# Side-chain replacements in an antibody Fv against the valyl-tRNA synthetase modifier

The target was the valyl-tRNA synthetase modifier, possibly a single domain of it. The site was largely helical, with adjoining loops, and mixed hydrophobic, polar and charged side chains.

Target sequence: MKVVLAAVLLSVAGLAHADLDSDSRLNELCNNKDIKNVLVCKQVIAEQLDAAYMWGEENAHLVKKQKVAKLKQFEDSEPMMNLCTQAPNKDRCEKLRGYLIEEYKAGIGL

Starting Fv: VH: QITLKESGPTLVKPTQTLTLTCTVSGFPLFLFGVHWIRQPPGKALEWLGVIYARGTQLYNAAFMSRLTITKDNSKNQVVLTMNNMDPVDTATYYCARMQFFFVAKPYWGQGTLVTVSS VL: DIQMTQSPSSLSASVGDRVTITCKASQDISLNLAWYQQKPGKAPKLLIYDASNRLTGVPDRFSGSGYGTDFTFTISSLQPEDIATYFCQQDLGTHITFGQGTKLEIK

Predicted complex (target, then binder):
Amino acid sequence: MKVVLAAVLLSVAGLAHADLDSDSRLNELCNNKDIKNVLVCKQVIAEQLDAAYMWGEENAHLVKKQKVAKLKQFEDSEPMMNLCTQAPNKDRCEKLRGYLIEEYKAGIGL
Amino acid sequence: QITLKESGPTLVKPTQTLTLTCTVSGFPLFLFGVHWIRQPPGKALEWLGVIYARGTQLYNAAFMSRLTITKDNSKNQVVLTMNNMDPVDTATYYCARMQFFFVAKPYWGQGTLVTVSS
Amino acid sequence: DIQMTQSPSSLSASVGDRVTITCKASQDISLNLAWYQQKPGKAPKLLIYDASNRLTGVPDRFSGSGYGTDFTFTISSLQPEDIATYFCQQDLGTHITFGQGTKLEIK
Repeated sequence: MKVVLAAVLLSVAGLAHADLDSDSRLNELCNNKDIKNVLVCKQVIAEQLDAAYMWGEENAHLVKKQKVAKLKQFEDSEPMMNLCTQAPNKDRCEKLRGYLIEEYKAGIGL
Repeated sequence: QITLKESGPTLVKPTQTLTLTCTVSGFPLFLFGVHWIRQPPGKALEWLGVIYARGTQLYNAAFMSRLTITKDNSKNQVVLTMNNMDPVDTATYYCARMQFFFVAKPYWGQGTLVTVSS
Repeated sequence: DIQMTQSPSSLSASVGDRVTITCKASQDISLNLAWYQQKPGKAPKLLIYDASNRLTGVPDRFSGSGYGTDFTFTISSLQPEDIATYFCQQDLGTHITFGQGTKLEIK
């Protein structure tokens, strides 16, 4: 009955349309002919980037040597290495994978 | 290889609480939403809800009063809890990762039968 | 809450026939419509996403069209292995609603 309220909350809790349009990474990934719902693409990708940052933050308390090890573990994990192997658009997926790694690195504090 | 697998099969008595665990492999759970869908015998698919990448949930209004979805990213597990089960809740329950633009194609678990009877 | 209504609920056709199934959304969903095939005892298989995009590996005889509220799924030349129930699904990226299904049988 109230599924629509959660979708509205995502819209309200997220970035304004102008803020999403100012992120060059979201424009690169989502402003493409094959993506019909550009706004939803940007909202969802922004959520993934935020999730990667938050995941990195889980380890922000570690000393630098341990942070470097965690970053390498993240980059080299089978799920991350294989993120894009069956992606509908491999090249664009690999760009996203790079941005996710950058966000994790920022979150962990490197 | 990407997999999702539901725990079970499960027999539950009326009024009891159902707990199903979806174990995922081959993709980073913290980056993707995982959905629960059920299908009563001979009937249409019913979407139950989703837990998103960052841990927020969205539920079908028809079930939200008795439904909880949680996850543990480090264990690669998504858990469905559904209170006050009734025989009409007998169904095959699926966990699924849905289509995600240029990144991911959909993957469904094999499904698990939940039977609610005395 | 977005309701998805399919027509017909069942149909019979001969091998080689063109089969058309329609799906109507209770509100504008733009192109956010998917078509699934489900055989008994199996999980649904995605065939078409974003109204008209065929998933890799899906045969060319399957197609979809539509925008807004009215969507059409077509099998251009029915094959014996196409016996299944077909569902539409709206997918706005947040919540999901399924159509009630169309059971397709061979005469």

All structures and binding effects described here were computed predictions, not laboratory measurements. Binder residues carry the prefix H: (heavy chain) or L: (light chain), and target residues have none. Numbering runs sequentially along each chain.

## 1. H:P28F

In the starting design, H:P28 of CDR-H1 rested on P79. Phenylalanine was predicted to improve binding greatly, and this mutant became the current lead. The pose shifted, and the ring reached F74 and M80 as well as P79, probably covering a hydrophobic patch too broad for proline.

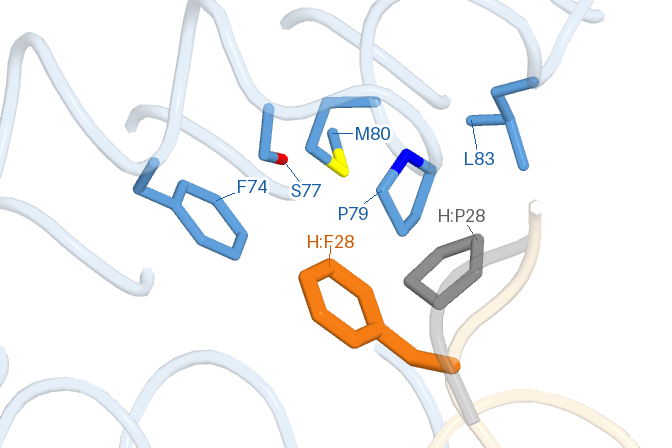
H:P28F near F74, P79 and M80, with the old side chain gray, the new one orange and target residues blue. These views use one predicted model apiece and draw its polar contacts as dashes; the text follows the consensus of the predictions, so the two can differ.

## 2. H:F102L

H:F102 in CDR-H3 lay among L29, I45, R92, C93 and L96, and its backbone hydrogen-bonded to that of N89. The modelled interaction was essentially unchanged, so the current lead stood. Leucine retained only the L29 contact, and the contacts did not explain why this cost so little.

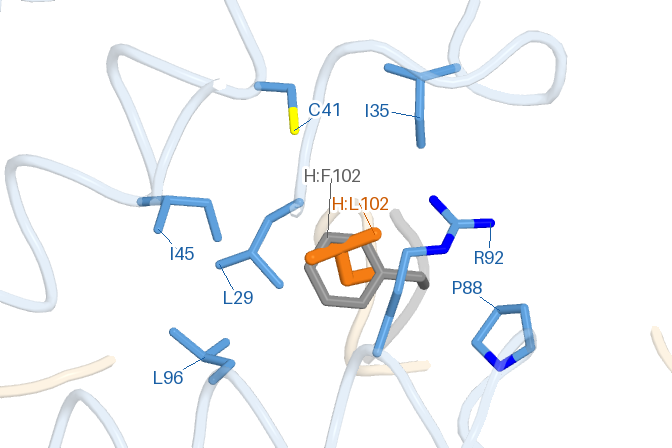
H:F102L with L29, I45, R92 and L96.

## 3. H:F32Y/H:A104M

H:F32 in CDR-H1 packed against L83, while H:A104 in CDR-H3 grazed P88. The mutant was expected to be a much weaker binder and was dropped. In a shifted pose, tyrosine scarcely reached L83, and methionine gained nothing at P88. The added hydroxyl may have suited this nonpolar contact poorly, although neither replacement was tested alone.

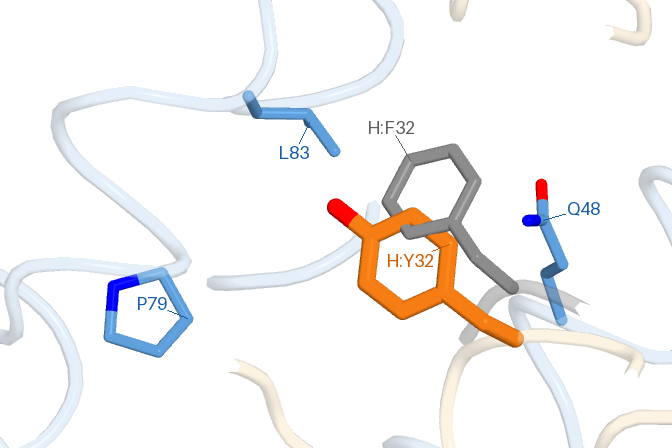
H:F32Y with Q48, P79 and L83.

## 4. H:L31N/H:R54Y

H:L31 in CDR-H1 contacted Q48 and L100 and made a backbone hydrogen bond to Q48; H:R54 in CDR-H2 brushed E47. The pair was predicted to impair binding severely and was rejected. No reliable pose emerged, so the loss of leucine's hydrophobic packing remained only a possible cause.

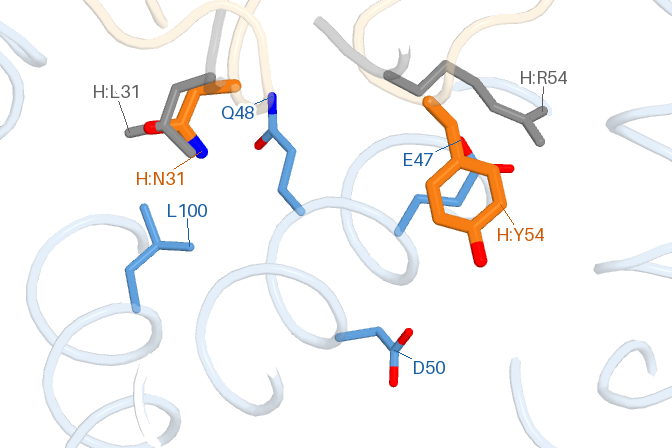
H:L31N/H:R54Y with E47, Q48, D50 and L100.

## 5. H:R54H/H:F102Q

H:R54 lightly touched E47, and H:F102 occupied the pocket lined by L29, I45 and L96. The modelled interaction became far weaker, and the current lead was kept. Histidine packed against E47, but glutamine lost the pocket and the N89 bond, merely skimming D34. A polar amide plausibly fitted these greasy surroundings badly, though histidine's share was unresolved.

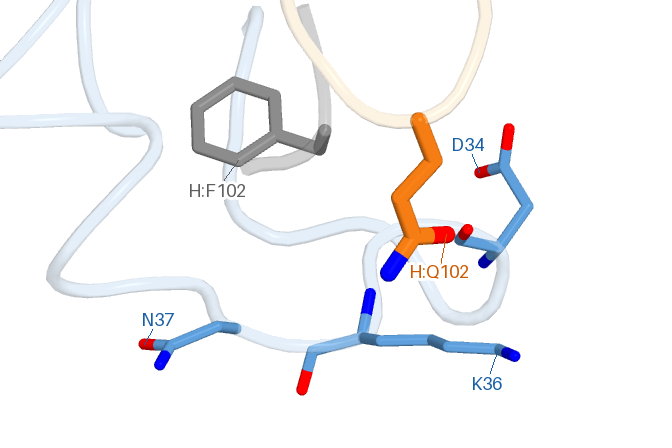
H:F102Q near D34, K36 and N37, with the old binder laid onto the new pose.

## 6. H:F100V

H:F100 in CDR-H3 lay against V44, I45 and Q48. With valine, the Fv was expected to be a stronger binder, and it became the current lead. Valine only grazed V44 and Q48, but H:R54 gained a backbone hydrogen bond to E47, and H:V103 traded C93 for L96. The smaller side chain perhaps let neighboring residues settle more favorably.

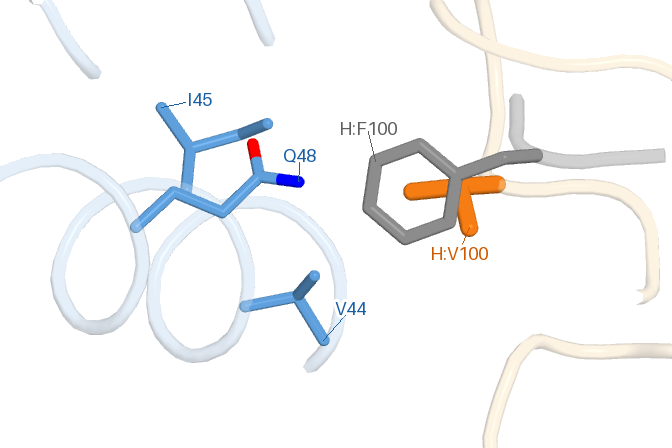
H:F100V with V44, I45 and Q48.

## 7. H:A53P/H:R54L

In CDR-H2, H:A53 hardly reached E47. H:R54 packed against E47, made a backbone hydrogen bond to it and also bonded to the V12 backbone. The modelled interaction grew stronger, and both replacements were carried forward. Proline rested on E47, while leucine kept the E47 contacts and added A51 and M54. Extra nonpolar packing, a stiffer loop or both could have contributed.

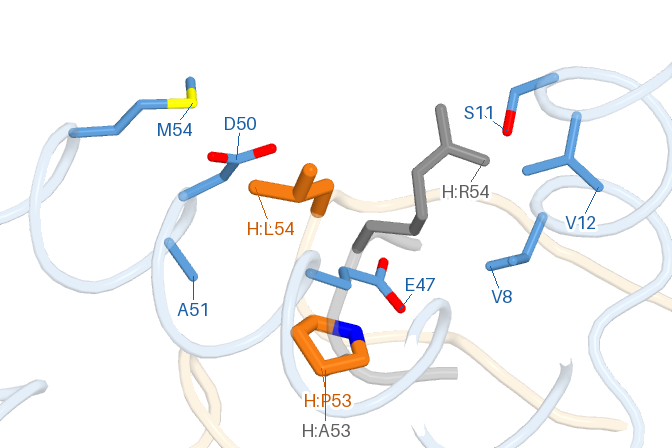
H:A53P/H:R54L with V12, E47, A51 and M54.

## 8. H:L58T/L:T94Y

Neither H:L58 in CDR-H2 nor L:T94 in CDR-L3 touched the target consistently. Predicted binding stayed about level, and the pair was not adopted. Threonine remained unengaged, while tyrosine met A7 and V8 near the target's N-terminus, apparently to little effect.

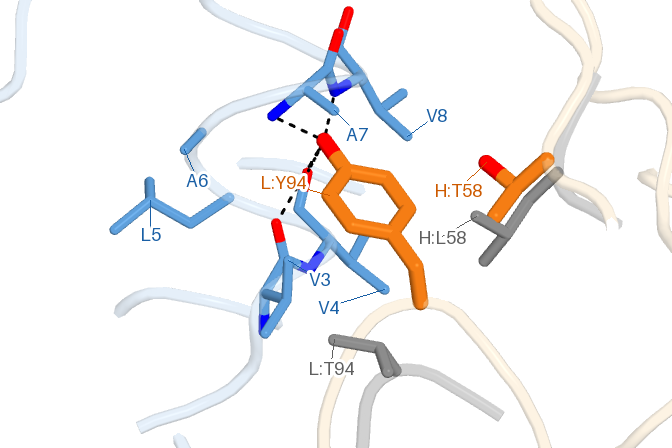
H:L58T/L:T94Y with target residues V3 through V8.

## 9. H:F32A/L:T94Q

H:F32 leaned on L83, whereas L:T94 had no regular partner. This mutant was expected to be a far weaker binder and was discarded. Alanine lost L83, glutamine just reached V4, and CDR-H3 lost its N89 bond and the H:V103 contact with L96. The missing ring, which may also have braced CDR-H3, was the likelier cause but was not isolated.

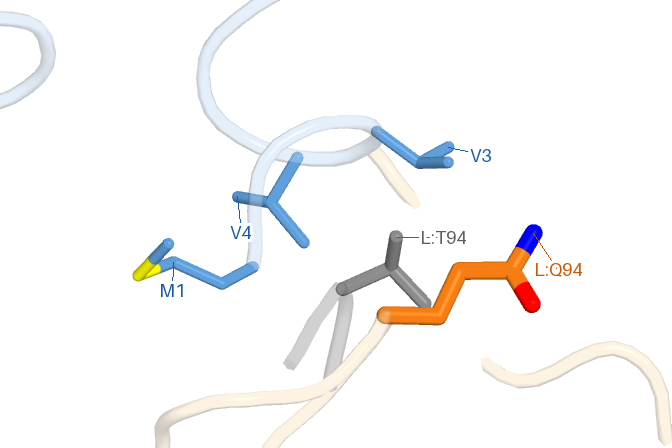
L:T94Q with M1, V3 and V4.

## 10. H:Y52R/L:T94Y

H:Y52 in CDR-H2 touched L5 of the target, and L:T94 still lacked a stable contact. Together the replacements were predicted to improve binding, and the mutant became the current lead. Arginine formed a salt bridge with E47, while tyrosine hydrogen-bonded to E47 and packed against V44. Since the same tyrosine had brought no gain in mutant 8, the benefit probably came from arginine or from both residues converging on the glutamate.

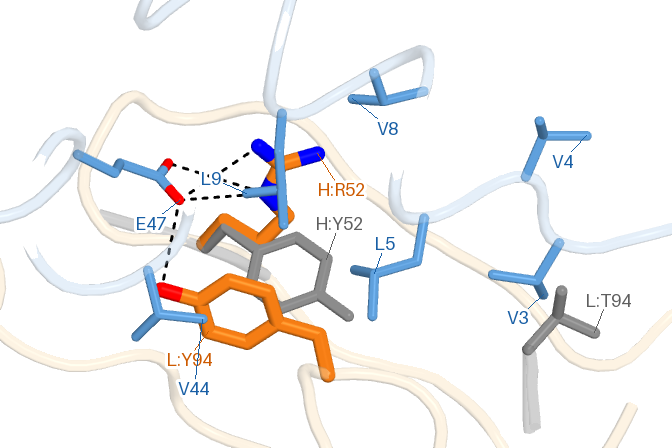
H:Y52R/L:T94Y with L5, V44 and E47.

## 11. H:Q99K

H:Q99 in CDR-H3 made marginal contact with P88. Lysine left the modelled interaction much as it was and was not retained. It found no lasting partner, suggesting that this position contributed little directly.

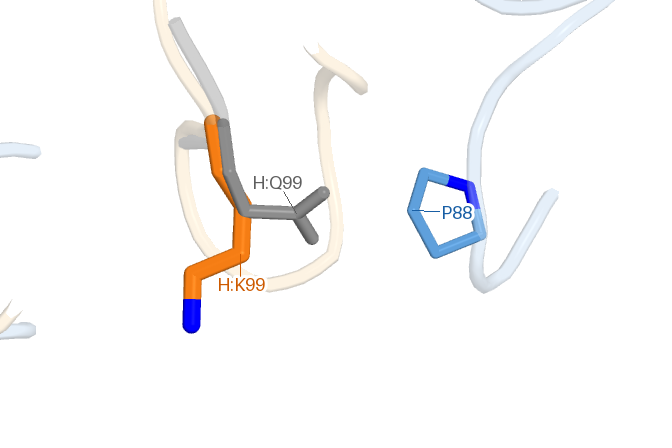
H:Q99K beside P88.

## 12. H:F32P/H:V100Y

H:F32 covered L83, and H:V100 skimmed V44 and Q48. A large impairment of binding was predicted, so the current lead remained. Tyrosine packed against Q48, but proline lost L83, and the backbone hydrogen bonds to E47 and N89 disappeared. Removing the H:F32 ring, restoring bulk at H:100 or both may have unseated the loops.

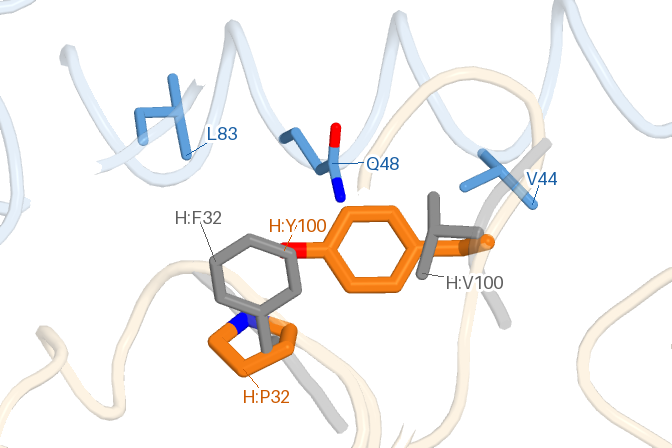
H:F32P/H:V100Y with V44, Q48 and L83.

## 13. H:L54D/H:F101D

H:L54 contacted E47, D50 and A51, while H:F101 in CDR-H3 sat against I35, V40, C41 and V44. The modelled interaction weakened sharply, and the mutant was set aside. H:D54 placed negative charge beside E47, H:D101 kept only C41, and the H:R52 salt bridge was lost. Charge repulsion and reduced hydrophobic burial were both plausible causes.

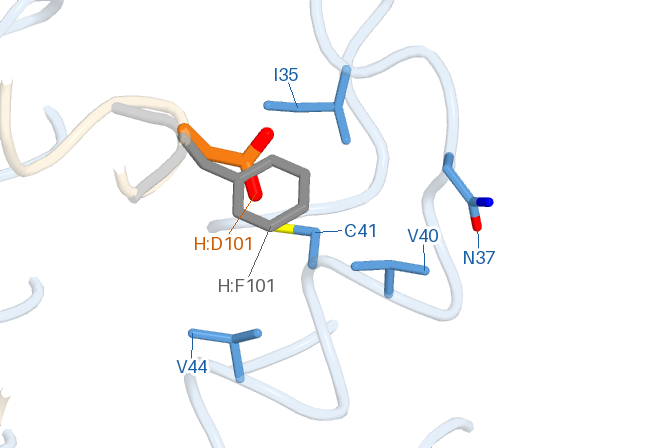
H:F101D with I35, V40, C41 and V44.

## 14. H:F28V

H:F28 spanned F74, P79 and M80. The valine mutant was expected to be a weaker binder, so phenylalanine stayed. Valine touched W55 and P79 but missed F74 and M80, and nearby H:F30 lost A52 and F74. Like the original proline, it seemed too small for this patch.

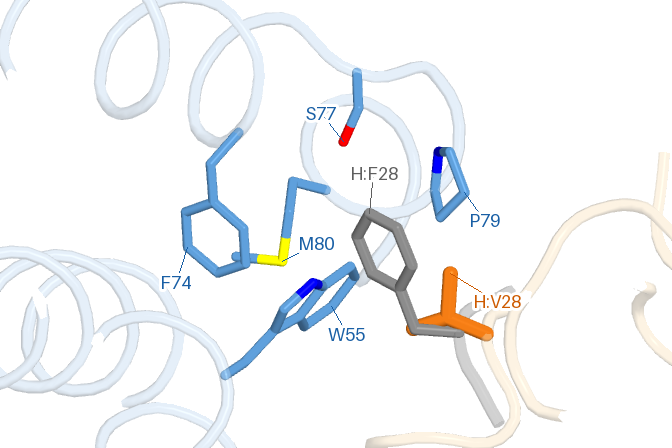
H:F28V with W55, F74, P79 and M80.

## 15. L:D28Y

L:D28 in CDR-L1 formed a salt bridge with K36. The replacement was predicted to be roughly neutral for binding and was not kept. Tyrosine made no persistent contact, implying that the bridge was worth little, as is common for ion pairs exposed to water.

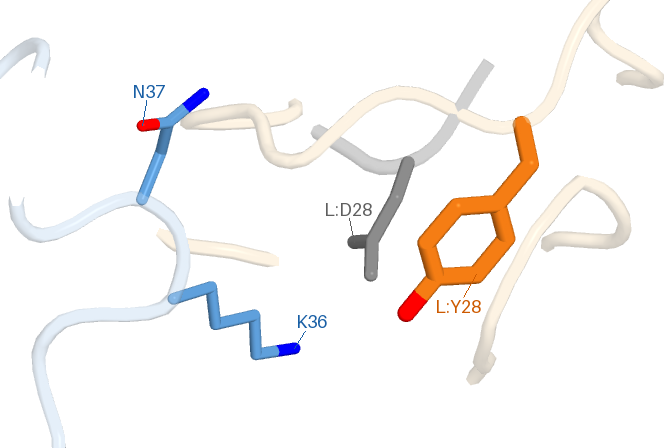
L:D28Y with K36 and N37.

## 16. L:H95I

L:H95 in CDR-L3 had no sustained contact with the target. No appreciable change in binding was expected with isoleucine, and histidine remained. The new side chain was equally unengaged, which probably explained the tolerance.

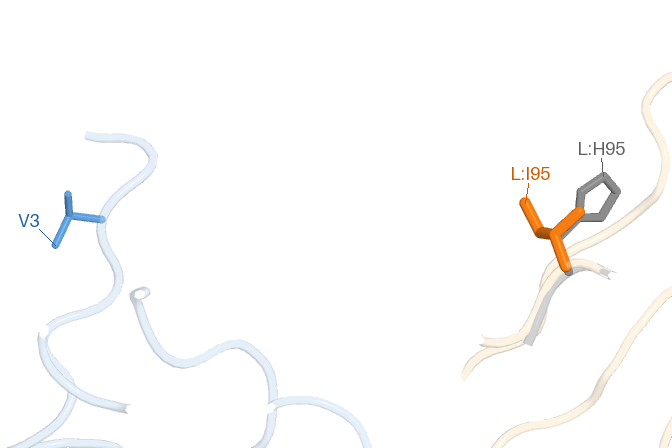
L:H95I with V3.

## 17. H:Y59V

H:Y59 in CDR-H2 lacked a steady target partner. The modelled interaction held about even, leaving the current lead in place. Valine also formed no lasting contact, consistent with a position outside the interface.

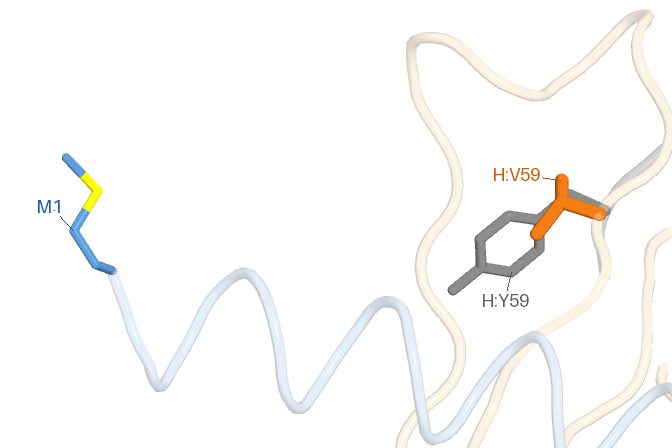
H:Y59V with M1.

## 18. H:F102L/H:V103F

H:F102 filled its pocket and bonded to N89, while H:V103 touched L96. The mutant was expected to bind about as well as the current lead and was not adopted. Leucine kept I45, R92 and L96 but lost L29, C93 and the N89 bond; the new phenylalanine reached L83, C93 and L96. The ring may have offset those losses, although leucine alone had also been tolerated in mutant 2.

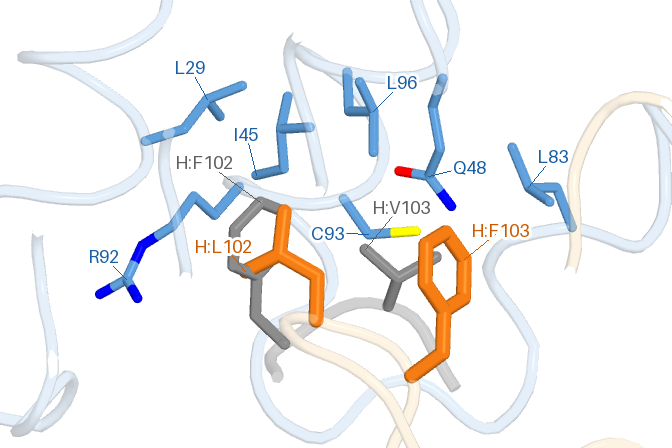
H:F102L/H:V103F with I45, L83, R92, C93 and L96.

## Final design and target preferences

Mutant 10 was the best design overall. It carried H:P28F/H:Y52R/H:A53P/H:R54L/H:F100V/L:T94Y and was expected to be a much stronger binder than the starting Fv, with a confidently modelled interface.

Final Fv: VH: QITLKESGPTLVKPTQTLTLTCTVSGFFLFLFGVHWIRQPPGKALEWLGVIRPLGTQLYNAAFMSRLTITKDNSKNQVVLTMNNMDPVDTATYYCARMQVFFVAKPYWGQGTLVTVSS VL: DIQMTQSPSSLSASVGDRVTITCKASQDISLNLAWYQQKPGKAPKLLIYDASNRLTGVPDRFSGSGYGTDFTFTISSLQPEDIATYFCQQDLGYHITFGQGTKLEIK

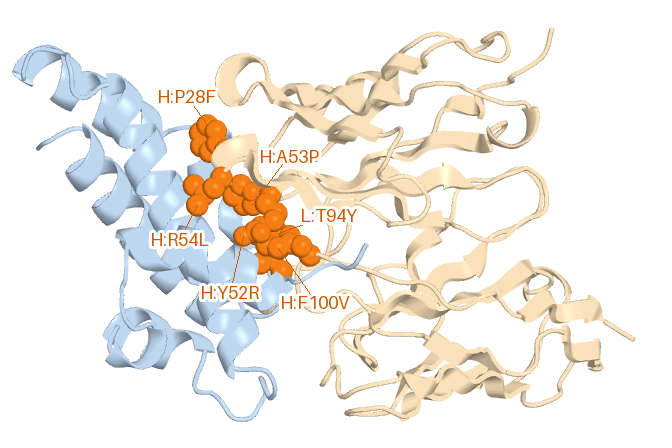
The final complex, with the target pale blue, the binder pale orange and side chains that differ from the start as orange spheres.

The predictions favored a mainly hydrophobic interface carried by the heavy chain. In CDR-H1, they favored a large ring at H:28 against F74, P79 and M80, and retention of H:L31 and H:F32 against L100 and L83. H:F30 covered W55 and F74 but was never varied. In CDR-H3, the preferred pattern was a compact valine at H:100, phenylalanine at H:101, and phenylalanine or leucine at H:102. Around E47, the models favored a positive charge at H:52 paired with tyrosine at L:94, alongside proline and leucine at H:53 and H:54.

The predictions argued against a small side chain at H:28 and a bulky ring at H:100. On the evidence of double mutants only, they also disfavored replacing H:F32, putting polar amides at H:31 or H:102, and introducing acids at H:54 or H:101. Single replacements at H:59, H:99, L:28 and L:95 made little difference to predicted binding.